# Nanobody mutations against dihydrodipicolinate reductase

The target is dihydrodipicolinate reductase from Nitratireductor sp.

Target sequence: MWIIRVLTFWLLGTSSLMAAALSEPEMRTVLSGNSIISPDFGCVYYDPSGKSVSVIRSGEKFDGRWIIKDGLYYSNGQCGLTGCTLDGEWPSFTFNRTDGGYTQPVIVIKGNYCEKDGIVS

Starting nanobody, numbered sequentially along the chain: QVQLQESGGGLVQAGGSLRLSCAASGRTDSINSIGWFRKAPGKEREFVAAINWSSGGIYYADSVKGRFAFSRDNAKNTVYLQMNSLKPEDTAVYYCVAKSIIETSSGIIELVDYWGQGTQVTVSS

Backbone model:
């Protein structure tokens, strides 16, 4: 007498806990001295001094500034007036503006990728 | 070092329009972004609309997209918020806000906020 155990694997699986936004030190570790890239805008390098360089797909460069204050990222872009949180795990992160109206996935690359070979290659 | 002066608030019926103005003076070359926040009784301050000062890029909160239009007059260092199709939920004190990311003489990077005095917008049903 064979009892077929139907192993219904309840793929209710893991409750995906939404990753909490990075703390200010974690965000600084991810961004400072590193670059972000996105198909939507190109590349941004975050100098540890608080200066930034943005390189758009045409190769045009824009100088800027960045800061992390009270757990929020501020820059010359969409996170300029109201700040953004950063969540995710290396190398894939997402900026989220605190009003909920802006979400920007990015890939983080160590060093100044934007001005090395990224402009031409 | 930046002074902001709002005007154009008032009382309007639902479906009406108002235009807010914010004149910036002083060290306006230091501004990274300028725009509008609003504060309704019992609510946290809410972002409304902003412009990146150098690139001219304009962006809106979702709650006002399609109804509000942000613009700038570079010659007058003035930004405007045209508010159309107003709803009672838009009732708030509207603040012009500018943010600057500056380097101090000691080399420290700071985020500096400049706020106007606010202008009341009241939308009656």
């Amino acid at each position: 007498m064979w009892i077929i155990r139907v192993l219904t694997f309840w793929l209710l699986g893991t409750s995906s806990l939404m990753a909490a936004a990075l703390s200010e030190p974690e965000m600084r570790t991810v961004l400072s001295g590193n670059s972000i890239i996105s198909p939507d805008f190109g590349c941004v390098y975050y100098d540890p001094s608080g200066k930034s360089v943005s390189v758009i797909r045409s190769g045009e460069k824009f100088d800027g500034r960045w800061i992390i204050k009270d757990g929020l990222y501020y820059s010359n872009g969409q996170c300029g007036l109201t700040g953004c949180t950063l969540d995710g795990e290396w190398p894939s992160f997402t900026f989220n503006r605190t009003d909920g109206g802006y979400t920007q996935p990015v890939i983080v690359i160590k060093g100044n990728y934007c001005e090395k070979d990224g402009i031409v290659s | 070092q930046v002074q902001l002066q709002e005007s154009g608030g008032g009382l309007v019926q639902a479906g009406g329009s108002l235009r807010l103005s914010c004149a910036a003076s002083g060290r306006t070359d230091s501004i990274n972004s300028i725009g509008w926040f609003r504060k309704a009784p019992g609510k946290e301050r809410e972002f409304v609309a902003a412009i990146n000062w150098s690139s001219g890029g304009i962006y809106y909160a979702d709650s006002v997209k399609g109804r509000f239009a942000f613009s700038r007059d570079n010659a007058k260092n003035t930004v405007y918020l045209q508010m159309n199709s107003l709803k009672p939920e838009d009732t708030a004190v509207y603040y012009c806000v500018a943010k600057s990311i500056i380097e101090t003489s000691s080399g420290i990077i700071e985020l500096v906020d400049y706020w106007g005095q606010g202008t009341q917008v009241t939308v009656s049903s």

Nothing here is measured in an assay; all structures and effects on binding are a model's predictions.

## Around target L81 and Y74

Problem: In round 1, what does S33D do to the binder's predicted affinity?

Solution: It raises it. In CDR1, the binder's serine rests against target G80, while aspartate also reaches target L81. The longer side chain probably fits this loop more closely. The S33D design becomes the reference, on which further mutations are made and judged.

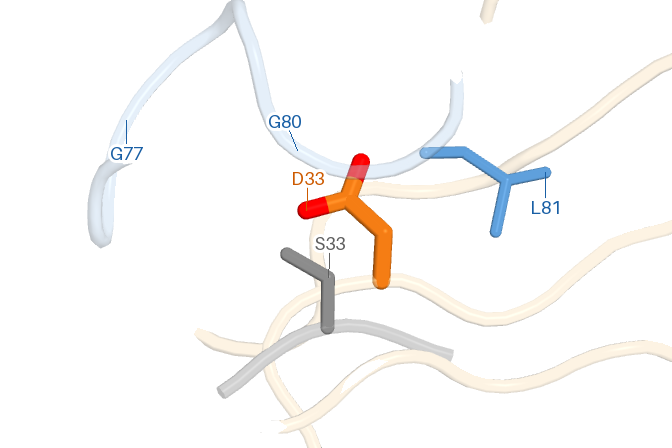
S33D beside target G77, G80 and L81, with the old side chain gray, the new one orange and target residues blue. Each close-up shows one of several predicted models, with close polar atoms joined by dashes; the description keeps to bonds found in a majority of the models.

Problem: In round 2, are K99T and L111W in CDR3 likely to hurt the interaction?

Solution: Yes, they are predicted to hurt it badly. Threonine keeps lysine's contact with target L81 but loses target Y74. Tryptophan retains leucine's contacts with target I67, K69 and Y74 and adds S75, while binder I101 loses its backbone hydrogen bond to target R65. The shorter threonine or the bulkier tryptophan could be responsible.

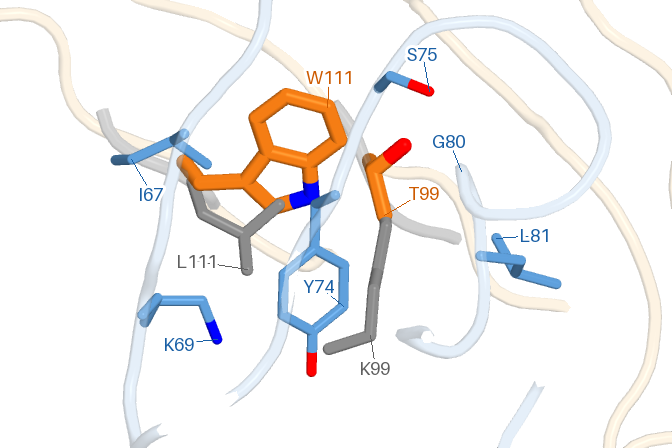
L111W and K99T with target I67, K69, Y74 and L81.

Problem: In round 3, are A50P and Y59F in CDR2 expected to increase affinity?

Solution: No, a large decrease is expected. Proline touches target L81 just as alanine does. Phenylalanine lacks tyrosine's hydroxyl, loses the hydrogen bond to the target L81 backbone, and lies against target G101 instead of R97. That rearrangement may be costly, or proline may strain the binder's backbone.

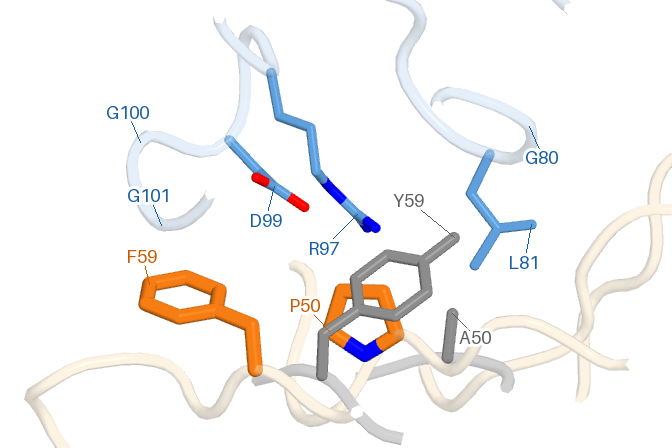
Y59F and A50P with target L81, R97 and G101.

## Along target R65, I67 and N76

Problem: Do S55Q, E110Y and L111F in round 4 make the nanobody bind better?

Solution: No, it is predicted to bind worse. In CDR2, Q55 brushes target F62, D63 and N76, where serine has no steady contact. In CDR3, Y110 loses glutamate's faint touch on target I67, and F111 gives up leucine's contact with target K69. Binder I101 again loses its backbone hydrogen bond, suggesting that a ring at 111 disturbs the loop, though that mutation is not isolated.

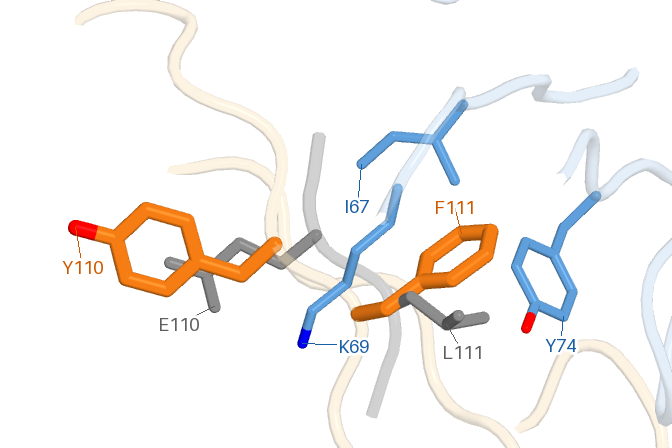
L111F and E110Y with target I67, K69 and Y74.

Problem: In round 5, do N32A and I102D reduce how well the binder holds on?

Solution: Yes, the modelled hold is reduced. CDR1 position 32 only grazes target N76 with either side chain. In CDR3, aspartate turns isoleucine's marginal contact with target R65 into a salt bridge. These contacts do not explain the decline, although an exposed salt bridge often fails to repay the cost of displacing water.

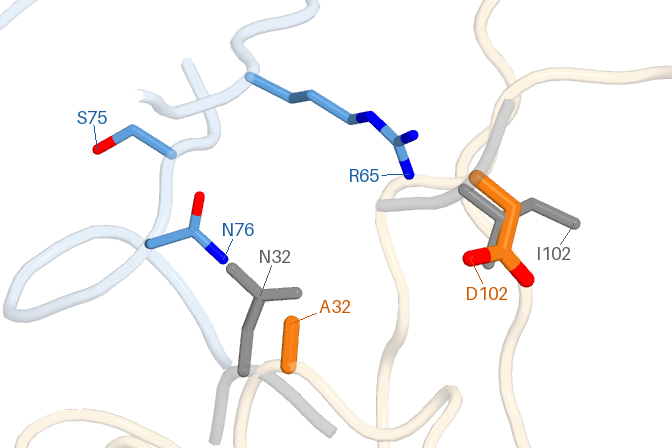
N32A and I102D with target R65, S75 and N76.

Problem: In round 6, do N32L and G57S leave affinity unchanged?

Solution: No, predicted affinity increases. Where asparagine skims target N76, leucine nestles against target R65, Y74, S75 and N76, and its backbone hydrogen-bonds to the last of these. CDR2 position 57 has no lasting contact before or after. Fuller packing at 32 is a plausible cause, but the mutations are not separated, and both enter the reference.

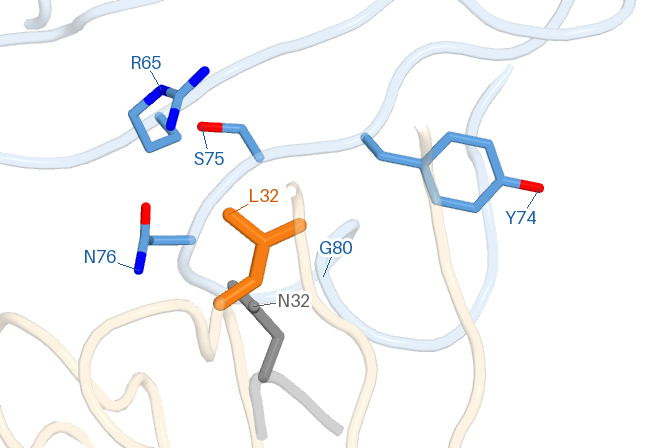
N32L with target R65, Y74, S75 and N76.

## CDR3 and its neighboring loops

Problem: In round 7, what does D113F do to predicted affinity?

Solution: It lowers it sharply. Aspartate at this CDR3 position has no steady partner, whereas phenylalanine meets target Y74 and L81. Meanwhile, binder L32 loses target S75 and its hydrogen bond to target N76, and binder D33 also leaves N76. The ring suits its hydrophobic neighbors but may be hard to accommodate alongside this version of CDR1.

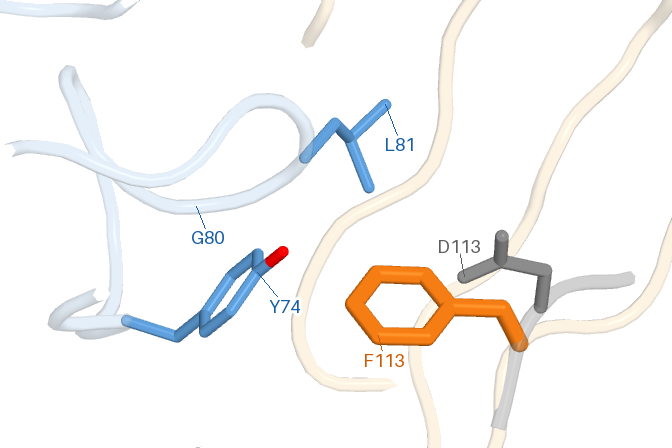
D113F with target Y74, G80 and L81.

Problem: Could you say whether L32Y, S54N and I109Y in round 8 are likely to hurt the interaction?

Solution: Yes, the predicted harm is large. Binder Y32 hydrogen-bonds to target R65 but lacks leucine's packing against target Y74 and S75. In CDR2, N54 loses serine's hydrogen bond to the target D63 backbone. In CDR3, Y109 replaces light contacts with packing against target G50, K51 and R65, which apparently cannot make up for the losses.

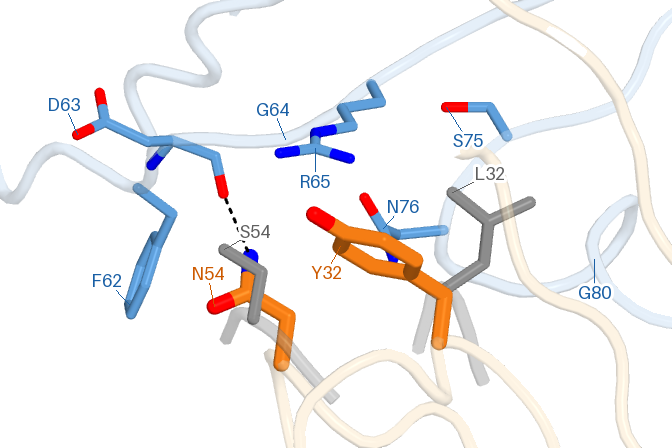
L32Y and S54N with target D63, R65, S75 and N76.

Problem: In round 9, are E103I and I108R in CDR3 expected to increase affinity?

Solution: No, a decrease is expected. Neither original residue holds a steady contact. Binder I103 now lies against target G50, K51 and R65, while binder R108 stays free. Removing an acid and adding a base makes the loop more positive, which may be unfavorable near the target's lysine and arginine.

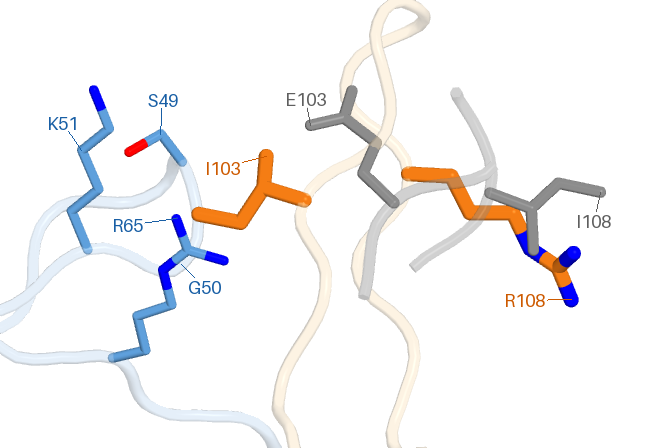
E103I and I108R with target S49, G50, K51 and R65.

## CDR2 and the target loops

Problem: Do N52E, S55L and I109P in round 10 improve binding?

Solution: No, predicted binding stays about the same, and the reference is kept. Binder position 52 still meets target N76 and G77, position 55 still meets target F62, and position 109 remains at the fringe. Binder L32 loses its backbone hydrogen bond while binder Y59 and Y60 gain hydrogen bonds, so the changes may cancel.

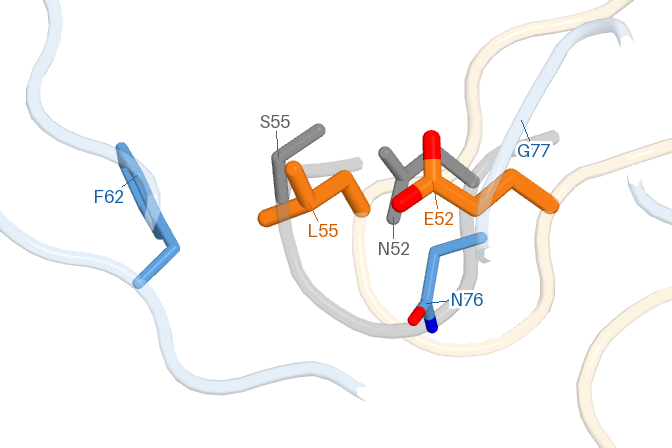
N52E and S55L with target F62, N76 and G77.

Problem: May I ask whether G35L and Y59W in round 11 loosen the binder's hold?

Solution: Yes, the computed hold is much weaker. CDR1 position 35 scarcely reaches target L81 either way. Tryptophan keeps tyrosine's packing against target G77 and Q78, with its hydrogen bond going to Q78 instead of the G77 backbone. Binder D33 loses target G80 and L81, suggesting that added bulk at one or both sites unseats this target loop.

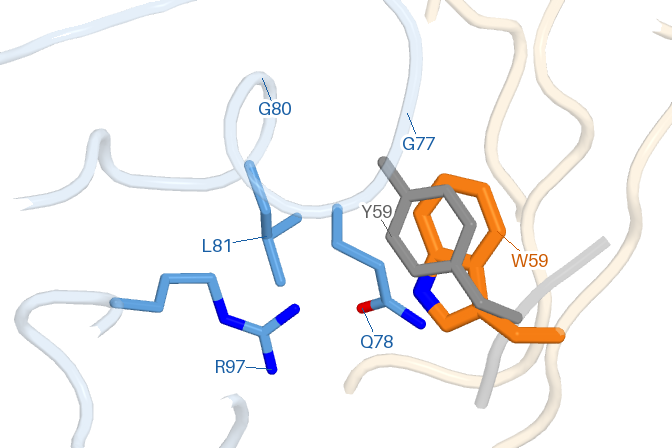
Y59W with target G77, Q78, L81 and R97.

Problem: In round 12, do S54Y, S55I and L111F leave affinity intact?

Solution: No, predicted affinity drops steeply. Binder Y54 loses serine's hydrogen bond to the target D63 backbone, while I55 keeps the contact with target F62. Binder F111 leaves target K69 and spreads onto target R65, W66 and S75. The aromatic side chains may be too large for these sites, despite the wider contact at 111.

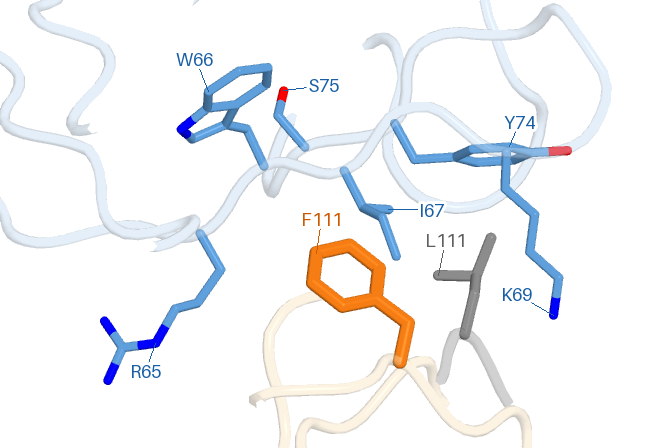
L111F with target R65, W66, I67, K69, Y74 and S75.

Problem: In round 13, what do N52H, Y59Q and L111V do to predicted affinity?

Solution: They lower it greatly. In the reference, binder N52 and Y59 cover target N76, G77 and Q78, and binder L111 covers target I67, K69 and Y74. The variant cannot be placed reliably on the target, so there are no new contacts to explain the result. Altering both patches at once may be too disruptive.

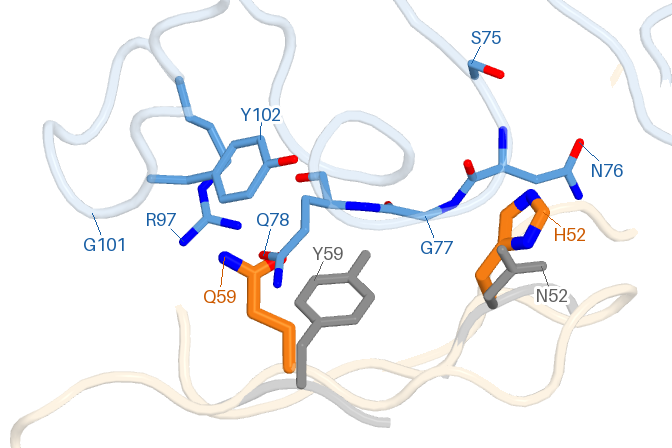
Y59Q and N52H, with the variant laid onto the reference's pose, beside target N76, G77, Q78 and R97.

## CDR1 and CDR3 between target R65 and L81

Problem: In round 14, are L32D, I101L and D113F likely to hurt the interaction?

Solution: No, they are predicted to help, and all three join the reference. The pose shifts. Binder D32 trades leucine's broad packing for a salt bridge with target R65, while still touching target N76. Binder L101 keeps isoleucine's contacts with target R65, W66 and I67, adds Y74 and S75, and hydrogen-bonds to R65 through its backbone.

Binder F113 rests on target Y74 and L81, where aspartate has no steady contact. Since D113F alone fares badly in round 7, its effect appears to depend on the accompanying mutations, perhaps through the new pose.

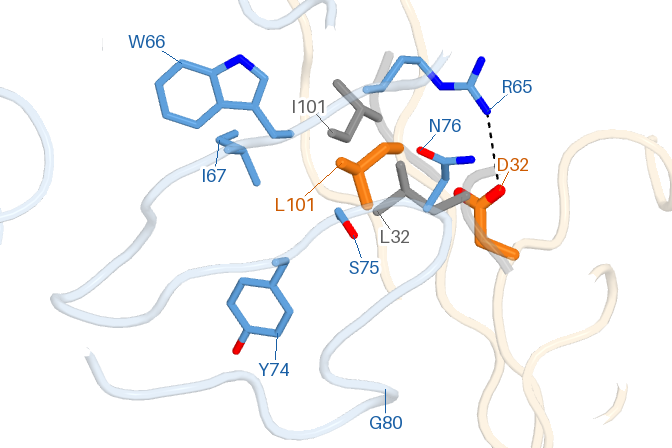
I101L and L32D with target R65, W66, I67, Y74, S75 and N76.

Problem: In round 15, is the reversal L101I expected to increase affinity?

Solution: No, little change is expected, and the reference keeps leucine. Isoleucine preserves the backbone hydrogen bond to target R65 and all the packing except that with target W66. Binder D32 loses its salt bridge, so neither that bridge nor leucine seems essential. This points to the combination of L32D and D113F as sufficient for the previous gain.

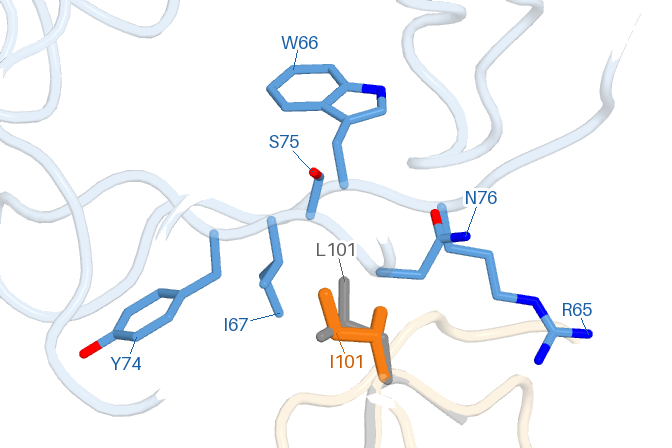
L101I with target R65, W66, I67, Y74 and S75.

Problem: Does G35E in round 16 make the nanobody bind better?

Solution: No, it is predicted to bind far worse. Glycine lies at the edge of target L81, whereas glutamate forms a salt bridge with target R97 in a shifted pose. Binder D32 loses its bridge to target R65, and binder D33 leaves target G80 and L81. Together with round 11, this suggests there is little room for a large side chain at 35.

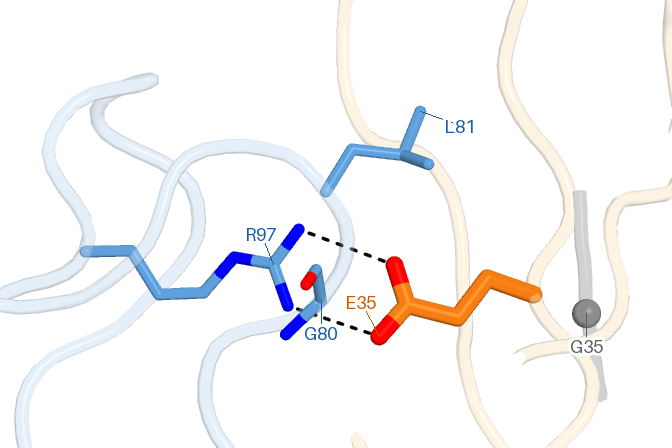
G35E, with the old binder laid onto the new pose, beside target G80, L81 and R97.

## The whole interface

The best design comes from round 14 and is predicted to bind far better than the starting nanobody. It carries N32D, S33D, G57S, I101L and D113F.

Final sequence: QVQLQESGGGLVQAGGSLRLSCAASGRTDSIDDIGWFRKAPGKEREFVAAINWSSGSIYYADSVKGRFAFSRDNAKNTVYLQMNSLKPEDTAVYYCVAKSLIETSSGIIELVFYWGQGTQVTVSS

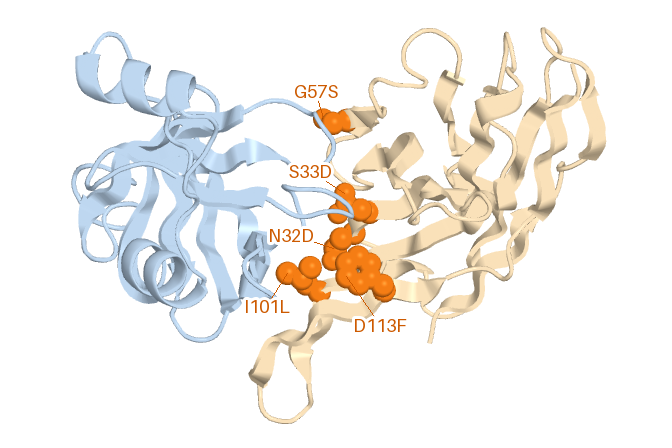
The final complex, with the target pale blue, the binder pale orange and side chains that differ from the start as orange spheres.

The predictions favor hydrophobic cover over two adjoining patches. Binder F37, A50 and F113 surround target L81, while binder L101 and L111 lie across target I67 and Y74. Leucine and isoleucine serve about equally at 101, and phenylalanine at 113 is favored only in designs that also have D32.

Around this core, the predictions favor aspartates at binder 32 and 33, facing target R65 and G80 respectively. Binder E103 pairs with target K51, binder N52 and K99 hydrogen-bond to the target backbone, and binder Y59 rests against target R97 and Y102.

They favor keeping glycine at binder 35. Every variant replacing binder S54, Y59 or L111 also fares worse, though always alongside other mutations, so those substitutions deserve caution. Above all, the predictions argue against adding a ring or a salt bridge merely to gain a contact, without checking how the neighboring loops then sit.